Mutations in a minibinder against an Algihabitans protein

The target was a gamma-glutamylcyclotransferase family protein from Algihabitans.

Target sequence: MRVFFYGTLLDTDIRRAVLQDLCDSLTMTPAELPSFRRVTARDSDYPVLVPCPSGRVKGYLADGLDLQGLARAAYFEGAKYHPVQRAVRDSSGQWETAWLFLPVTPRHHANRTRWSLLRWQRQRKRRVLSMTKRWMAEFGARSLVGSDLSWQGRRTLRRLEQDRALAAHSHKGGFSRNTTRGRAAA

Starting binder: MSKKKLTKKKLKRKIRHLKIVYKSALATLQDIIEYNIEEGDSPEEILKNVKKLFKFAMKLFKEIIESED

Predicted complex (target, then binder):
């Protein structure tokens, strides 16, 4: 899967804390998201995207993430954000569909100040990294409880899990409903 | 490889890019409308932003159709 990183996940230490060993298989290339601006969140130093017809957001297209990686990223983003798919243009000019996180509630949490990775790394990273490590330690124990993810995020991840399971069934020599009849034996 | 195979591959790639950009433009159009409504923007400001996105999307479609790759 391809994910567009535009904020704190551009930082190597944050990315490692969120994705763990999944980082080792990622390929990161420069990319651009049209029709958005990157600004600070109202009550935090986290970046948020707001729609802007003439805007462009520079970031990185991360290729090689699996469904667990997307679930970890969704858990990191929390209940105020959800994964969506948008077109990004890579450094070769190719258009790719990429996952990225948008706020569930448009704009209520956005300031008008531009967000800067360098400024954030100097001023906020140390505290945010410590908080991120503690937050991510709870992944798996609480990540599918509704309070930790948005409704939209949970629905998206559940659909992707269903699509992966269906595709695996088709590739493994055809469909068999009887392999799922463990319930009937009960 | 024959010219037919190269032509079909080139067309399939253009169609793929058009589908990607078209779907994203529609979703972003909805984002812009919802965003401007929540800002309390006038109908005139909403229309202005919709026109800007439309012009941008049409430019992208033209670039994809006319590209060498």
């Amino acid at each position: 899967m391809r994910v567009f990183f535009y904020g704190t996940l551009l930082d190597t230490d944050i990315r490692r804390a969120v994705l763990q060993d999944l980082c080792d298989s990622l390929t990161m290339t420069p990319a651009e998201l049209p029709s958005f601006r990157r600004v600070t969140a109202r009550d935090s130093d986290y970046p948020v995207l707001v729609p802007c017809p003439s805007g462009r957001v520079k970031g990185y297209l991360a290729d090689g993430l699996d469904l667990q990686g997307l679930a970890r990223a969704a858990y990191f983003e929390g209940a105020k954000y959800h994964p969506v798919q948008r077109a990004v243009r890579d450094s070769s000019g190719q258009w790719e569909t990429a996952w990225l996180f948008l706020p569930v509630t448009p704009r209520h949490h956005a300031n008008r100040t531009r967000w800067s990775l360098l400024r954030w790394q100097r001023q906020r990273k140390r505290r945010v990294l410590s908080m991120t490590k503690r937050w991510m330690a709870e992944f798996g124990a609480r990540s599918l409880v509704g309070s930790d993810l948005s409704w939209q995020g949970r629905r998206t991840l559940r659909r992707l899990e269903q699509d992966r399971a269906l595709a695996a069934h088709s590739h493994k020599g055809g469909f068999s409903r009887n392999t799922t009849r463990g319930r009937a034996a009960a | 490889m024959s010219k037919k195979k190269l032509t079909k591959k080139k067309l399939k790639r253009k169609i793929r890019h058009l589908k990607i950009v078209y779907k994203s433009a529609l979703a972003t159009l909805q984002d812009i409308i919802e965003y401007n409504i929540e800002e309390g923007d006038s109908p005139e400001e909403i229309l202005k932003n919709v026109k800007k996105l439309f012009k941008f999307a049409m430019k992208l479609f033209k670039e994809i159709i006319e590209s060498e790759d």

Binding was never measured; all structures and outcomes described here are computed predictions.

1. The first mutant combined I20R and Y35I, both in the binder's first helix. Ile20 had rested against target Ala87, Trp95 and Glu96, and Tyr35 against target Val50 and Pro51. The pair rendered the binder far less potent in predicted binding. No reliable bound structure emerged, although a charge may have been hard to accommodate in Ile20's largely nonpolar site.

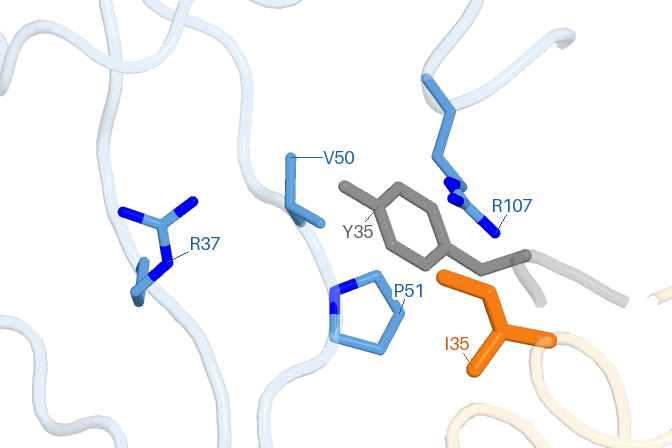
Y35I is shown with target Val50, Pro51 and Arg107, with the old side chain gray, the new one orange and target residues blue. Each close-up shows one of several predicted models, with close polar atoms joined by dashes; some don't hold up in repeat predictions, and the text doesn't count them.

2. H17E replaced a histidine that touched target Gln94 and Trp95 and hydrogen-bonded to Gln94; L60M changed a second-helix neighbor of Trp95. With both made, predicted recognition improved, and this became the best design so far. Glu17 still touched both residues but hydrogen-bonded to the Trp95 backbone, while Met60 stayed against Trp95. A carboxylate is a strong hydrogen-bond acceptor and may have suited this strand.

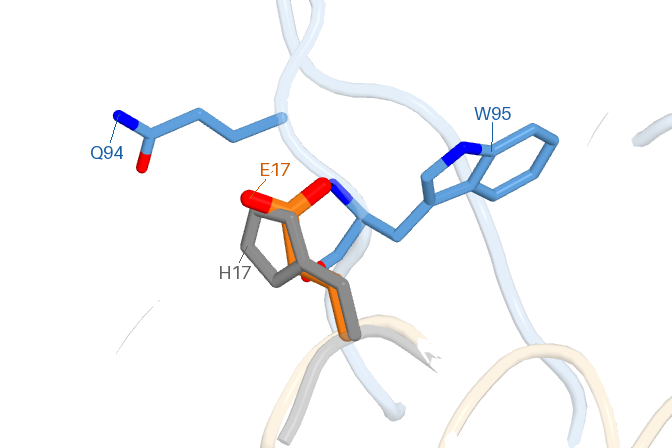
H17E is shown with target Gln94 and Trp95.

3. D31Q altered an aspartate that lay against target Pro51 and formed a salt bridge with target Arg86, and K52Y a lysine beside target Pro53. Incorporating them greatly reduced predicted affinity. Tyr52 still met Pro53, but Gln31 offered Arg86 only a neutral hydrogen bond. The binder shifted, gaining some contacts while its Ala27, Ile32 and Tyr35 lost others. The salt bridge may have helped to position the helix.

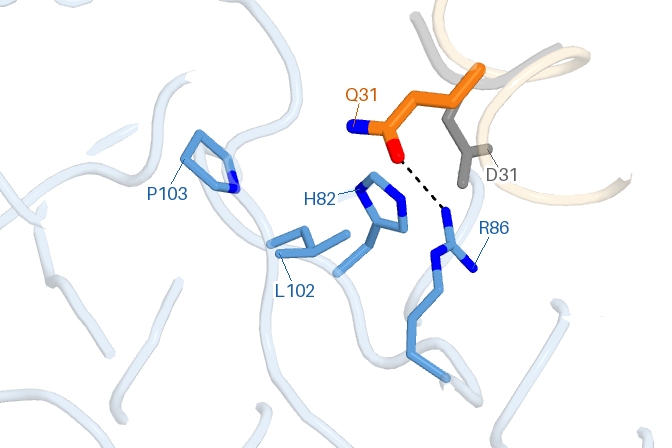
D31Q is shown with target Arg86 and Leu102, the old binder laid onto the new pose.

4. E17R removed the glutamate bonded to the backbone of target Trp95, and E38V another that now lay against target Arg107. These mutations left the binder a far weaker partner in the prediction, and neither was kept. The complex could not be modelled with confidence. Arginine cannot replace a hydrogen-bond acceptor, and the added positive charge may have suited this arginine-rich target poorly.

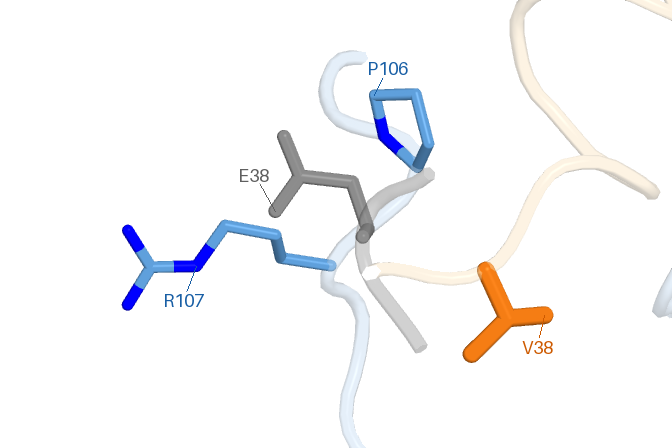
E38V is shown with target Pro106 and Arg107, the variant laid onto the earlier design's pose.

5. K10Q changed a lysine with no lasting target contact, while M60L reversed the earlier mutation beside target Trp95. Predicted recognition continued essentially unaltered, and the best design so far stood. Gln10 remained uninvolved and Leu60 lay against Trp95. Either nonpolar side chain seemed adequate, suggesting that the earlier gain came mainly from Glu17.

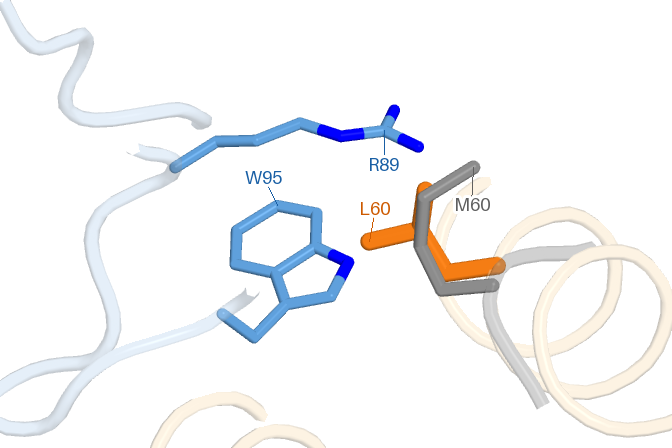
M60L is shown with target Arg89 and Trp95.

6. R16L replaced an arginine that paired with target Glu96 but also approached target Arg2, and E38D shortened the side chain against target Arg107. Incorporating both scarcely altered predicted affinity, and they were set aside. Neither new residue held a steady contact, but binder Arg13 took up a salt bridge with Glu96 and a hydrogen bond to the Trp95 backbone. This, with relief of the repulsion near Arg2, may have offset the losses.

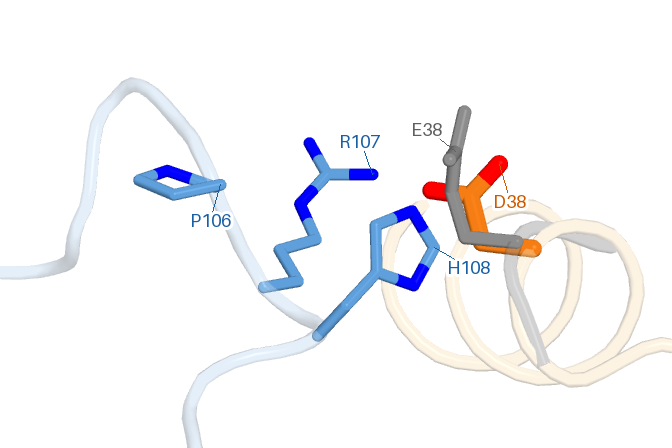
E38D is shown with target Pro106, Arg107 and His108.

7. S24A affected a serine that touched target Arg86 and Ala87 and hydrogen-bonded to the Ala87 backbone; E34D affected a residue with no regular target contact. Together they rendered the binder much less potent in modelled binding. Ala24 retained only its packing against Ala87, and Asp34 stayed uninvolved. The missing hydroxyl was the likelier cause, although aspartate could also have weakened the helix.

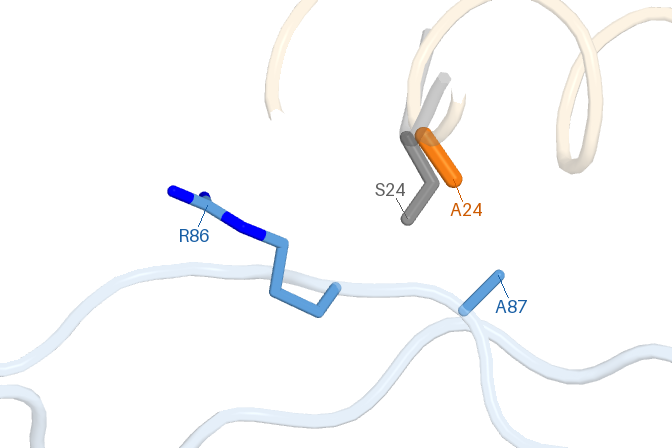
S24A is shown with target Arg86 and Ala87.

8. S24G removed the same serine side chain from beside target Arg86 and Ala87, and M60E changed the methionine against target Trp95. With these in place, predicted recognition deteriorated. Gly24 only grazed Ala87. Glu60 lay against Trp95, hydrogen-bonded to it and paired with target Arg89, but binder Glu63 lost its own bridge to that arginine. Exchanging one salt bridge for another probably did too little to repay the loss of serine.

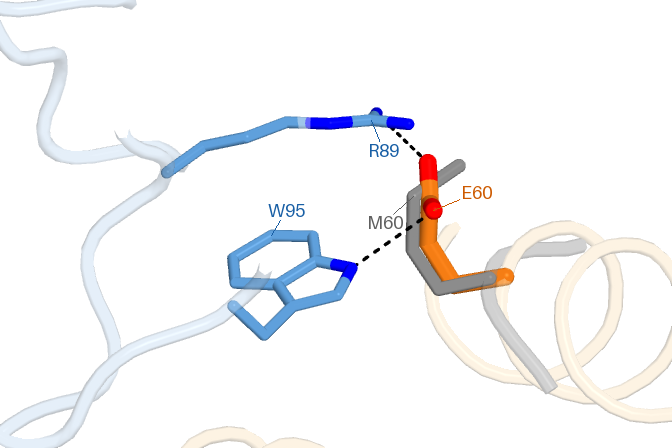
M60E is shown with target Arg89 and Trp95.

9. M60I placed a branched side chain where methionine had met target Trp95, and E63D shortened the partner of target Arg89. Their incorporation left computed affinity about the same, and neither was retained. Ile60 preserved the Trp95 contact, whereas Asp63 apparently could not reach Arg89. That salt bridge therefore seemed dispensable.

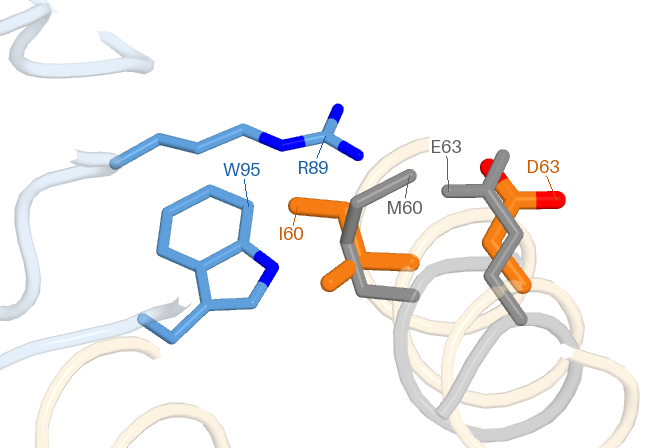
M60I and E63D are shown with target Arg89 and Trp95.

10. A27D changed an alanine against target Arg86, and I32V trimmed an isoleucine against target Pro51 and Pro53. The binder was predicted to be neither appreciably more nor less potent, so the best design so far stood. Val32 kept both proline contacts, and Asp27 added a salt bridge to Arg86. With binder Asp31 already serving that arginine, another carboxylate may have had little to offer.

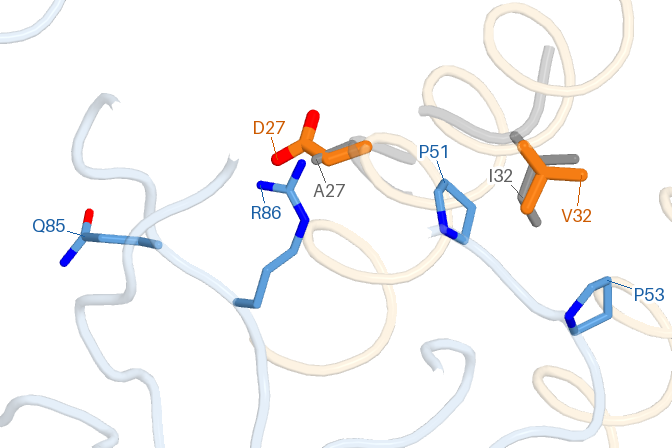
I32V and A27D are shown with target Pro51, Pro53 and Arg86.

11. E17Q neutralized the glutamate beside target Gln94 and Trp95, and V21A shrank a valine that also touched Trp95. Once both were made, predicted recognition deteriorated sharply. Gln17 kept the backbone hydrogen bond but no longer packed against either residue, and Ala21 lost its contact. Reduced coverage of the large tryptophan ring was a plausible cause, as was the lost charge.

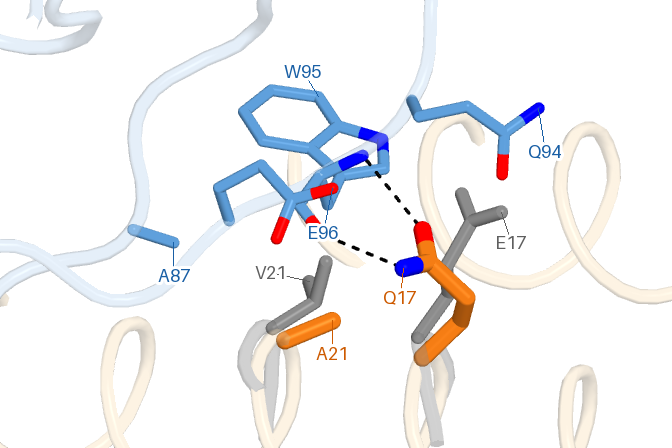
E17Q and V21A are shown with target Gln94, Trp95 and Glu96.

12. E17F put an aromatic ring in place of the glutamate bonded to the target's Trp95 backbone, and A27T enlarged the alanine against target Arg86. Incorporating the pair cut predicted affinity severely. Thr27 still touched Arg86, while Phe17 lay along target Trp95, Glu96 and Thr97 without the hydrogen bond. Binder Ile20 left target Ala87, and binder Arg16 lost its bridge to Glu96. The ring may have displaced this end of the helix.

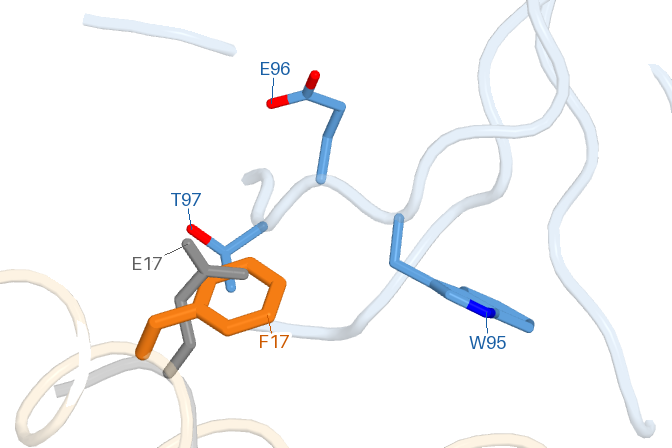
E17F is shown with target Trp95, Glu96 and Thr97, the old binder laid onto the new pose.

13. I32V was paired with N49Q in the second helix. Both original residues had touched target Pro53, and Ile32 also target Pro51. The mutations rendered the binder more potent in predicted binding and were carried forward as the best design so far. These contacts persisted, and binder Leu53 now reached Pro53 too, suggesting a closer fit around the proline ring. I32V had brought no gain alongside A27D, so Gln49 or the combination may have been responsible.

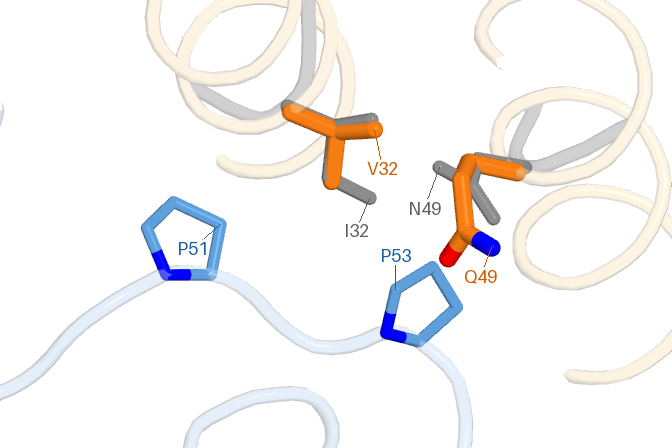
I32V and N49Q are shown with target Pro51 and Pro53.

14. T28A shortened a threonine against target Phe36. E38Q neutralized a glutamate that lay against target Arg107 and now shared a backbone hydrogen bond with it. With both made, predicted recognition declined. Ala28 merely brushed target Ser35, Gln38 moved to target Pro106, and binder Val32 lost target Pro51. Since the mutant containing E38D had tolerated losing Arg107, poorer packing around position 28 seemed the likelier explanation.

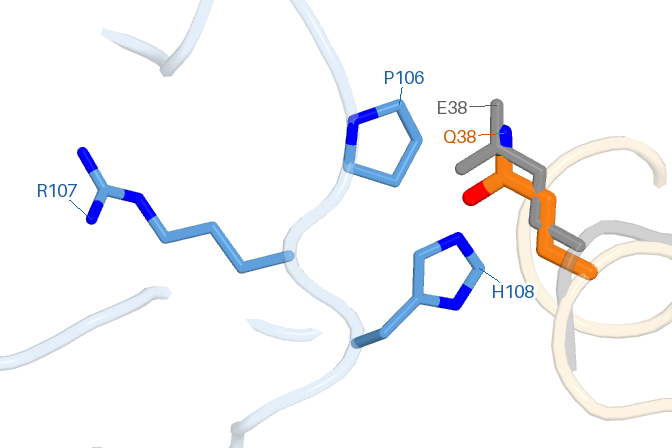
E38Q is shown with target Pro106, Arg107 and His108.

15. Y35Q replaced a tyrosine spanning target Val50, Pro51 and Pro106, and F56Y added a hydroxyl to the ring against target Pro34. Incorporating them hardly altered predicted affinity, and they were not kept. Gln35 touched Pro51 and hydrogen-bonded to its backbone, Tyr56 moved to target Pro53 and Ser54, and binder Met60 reached Pro34. The new contacts apparently balanced the old.

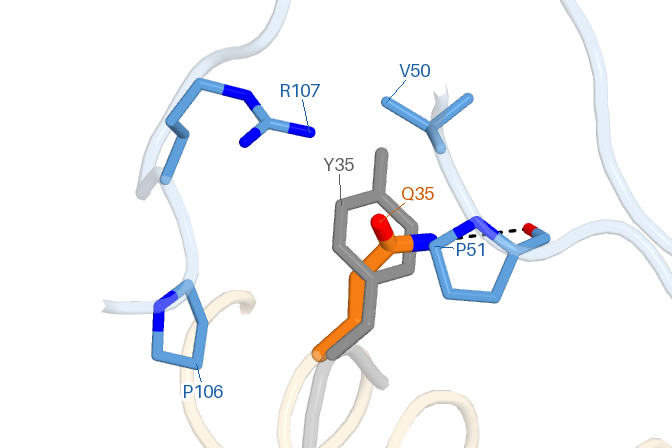
Y35Q is shown with target Val50, Pro51, Pro106 and Arg107.

The best design overall carried H17E, I32V, N49Q and L60M. It was predicted to bind better than the starting design, through a confidently modelled interface.

Final binder: MSKKKLTKKKLKRKIRELKIVYKSALATLQDVIEYNIEEGDSPEEILKQVKKLFKFAMKMFKEIIESED

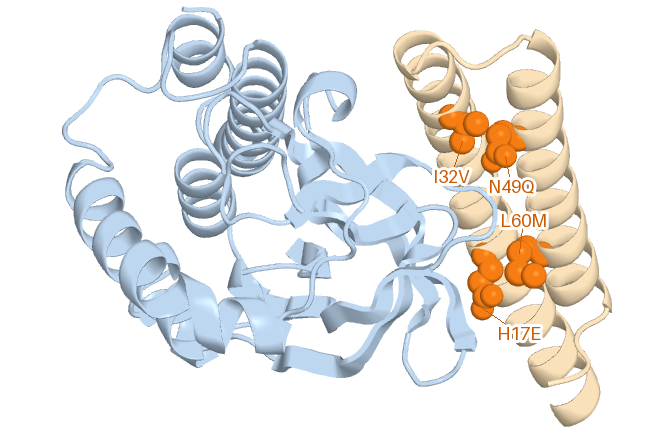
The final complex is shown with the target pale blue, the binder pale orange and the mutated side chains as orange spheres.

Because mutations came in pairs, each position's role remains an inference. The predictions favored nonpolar coverage of target Trp95 by binder Ile20, Val21, Ile64 and a methionine, leucine or isoleucine at 60. They favored glutamate at binder position 17, although its backbone hydrogen bond was absent from the final model. Along the middle of the first helix, they favored Ser24 bonded to the backbone of target Ala87, Thr28 against target Phe36, and Asp31 paired with target Arg86. Binder Val32, Gln49 and Leu53 suited target Pro53, while position 35 accepted tyrosine or glutamine beside target Pro51. The salt bridges of binder Arg16 and Glu63 appeared replaceable or dispensable. The predictions weighed against arginine at binder positions 17 or 20, phenylalanine or glutamine at 17, smaller side chains at 21, 24 or 28, and loss of the charge at 31.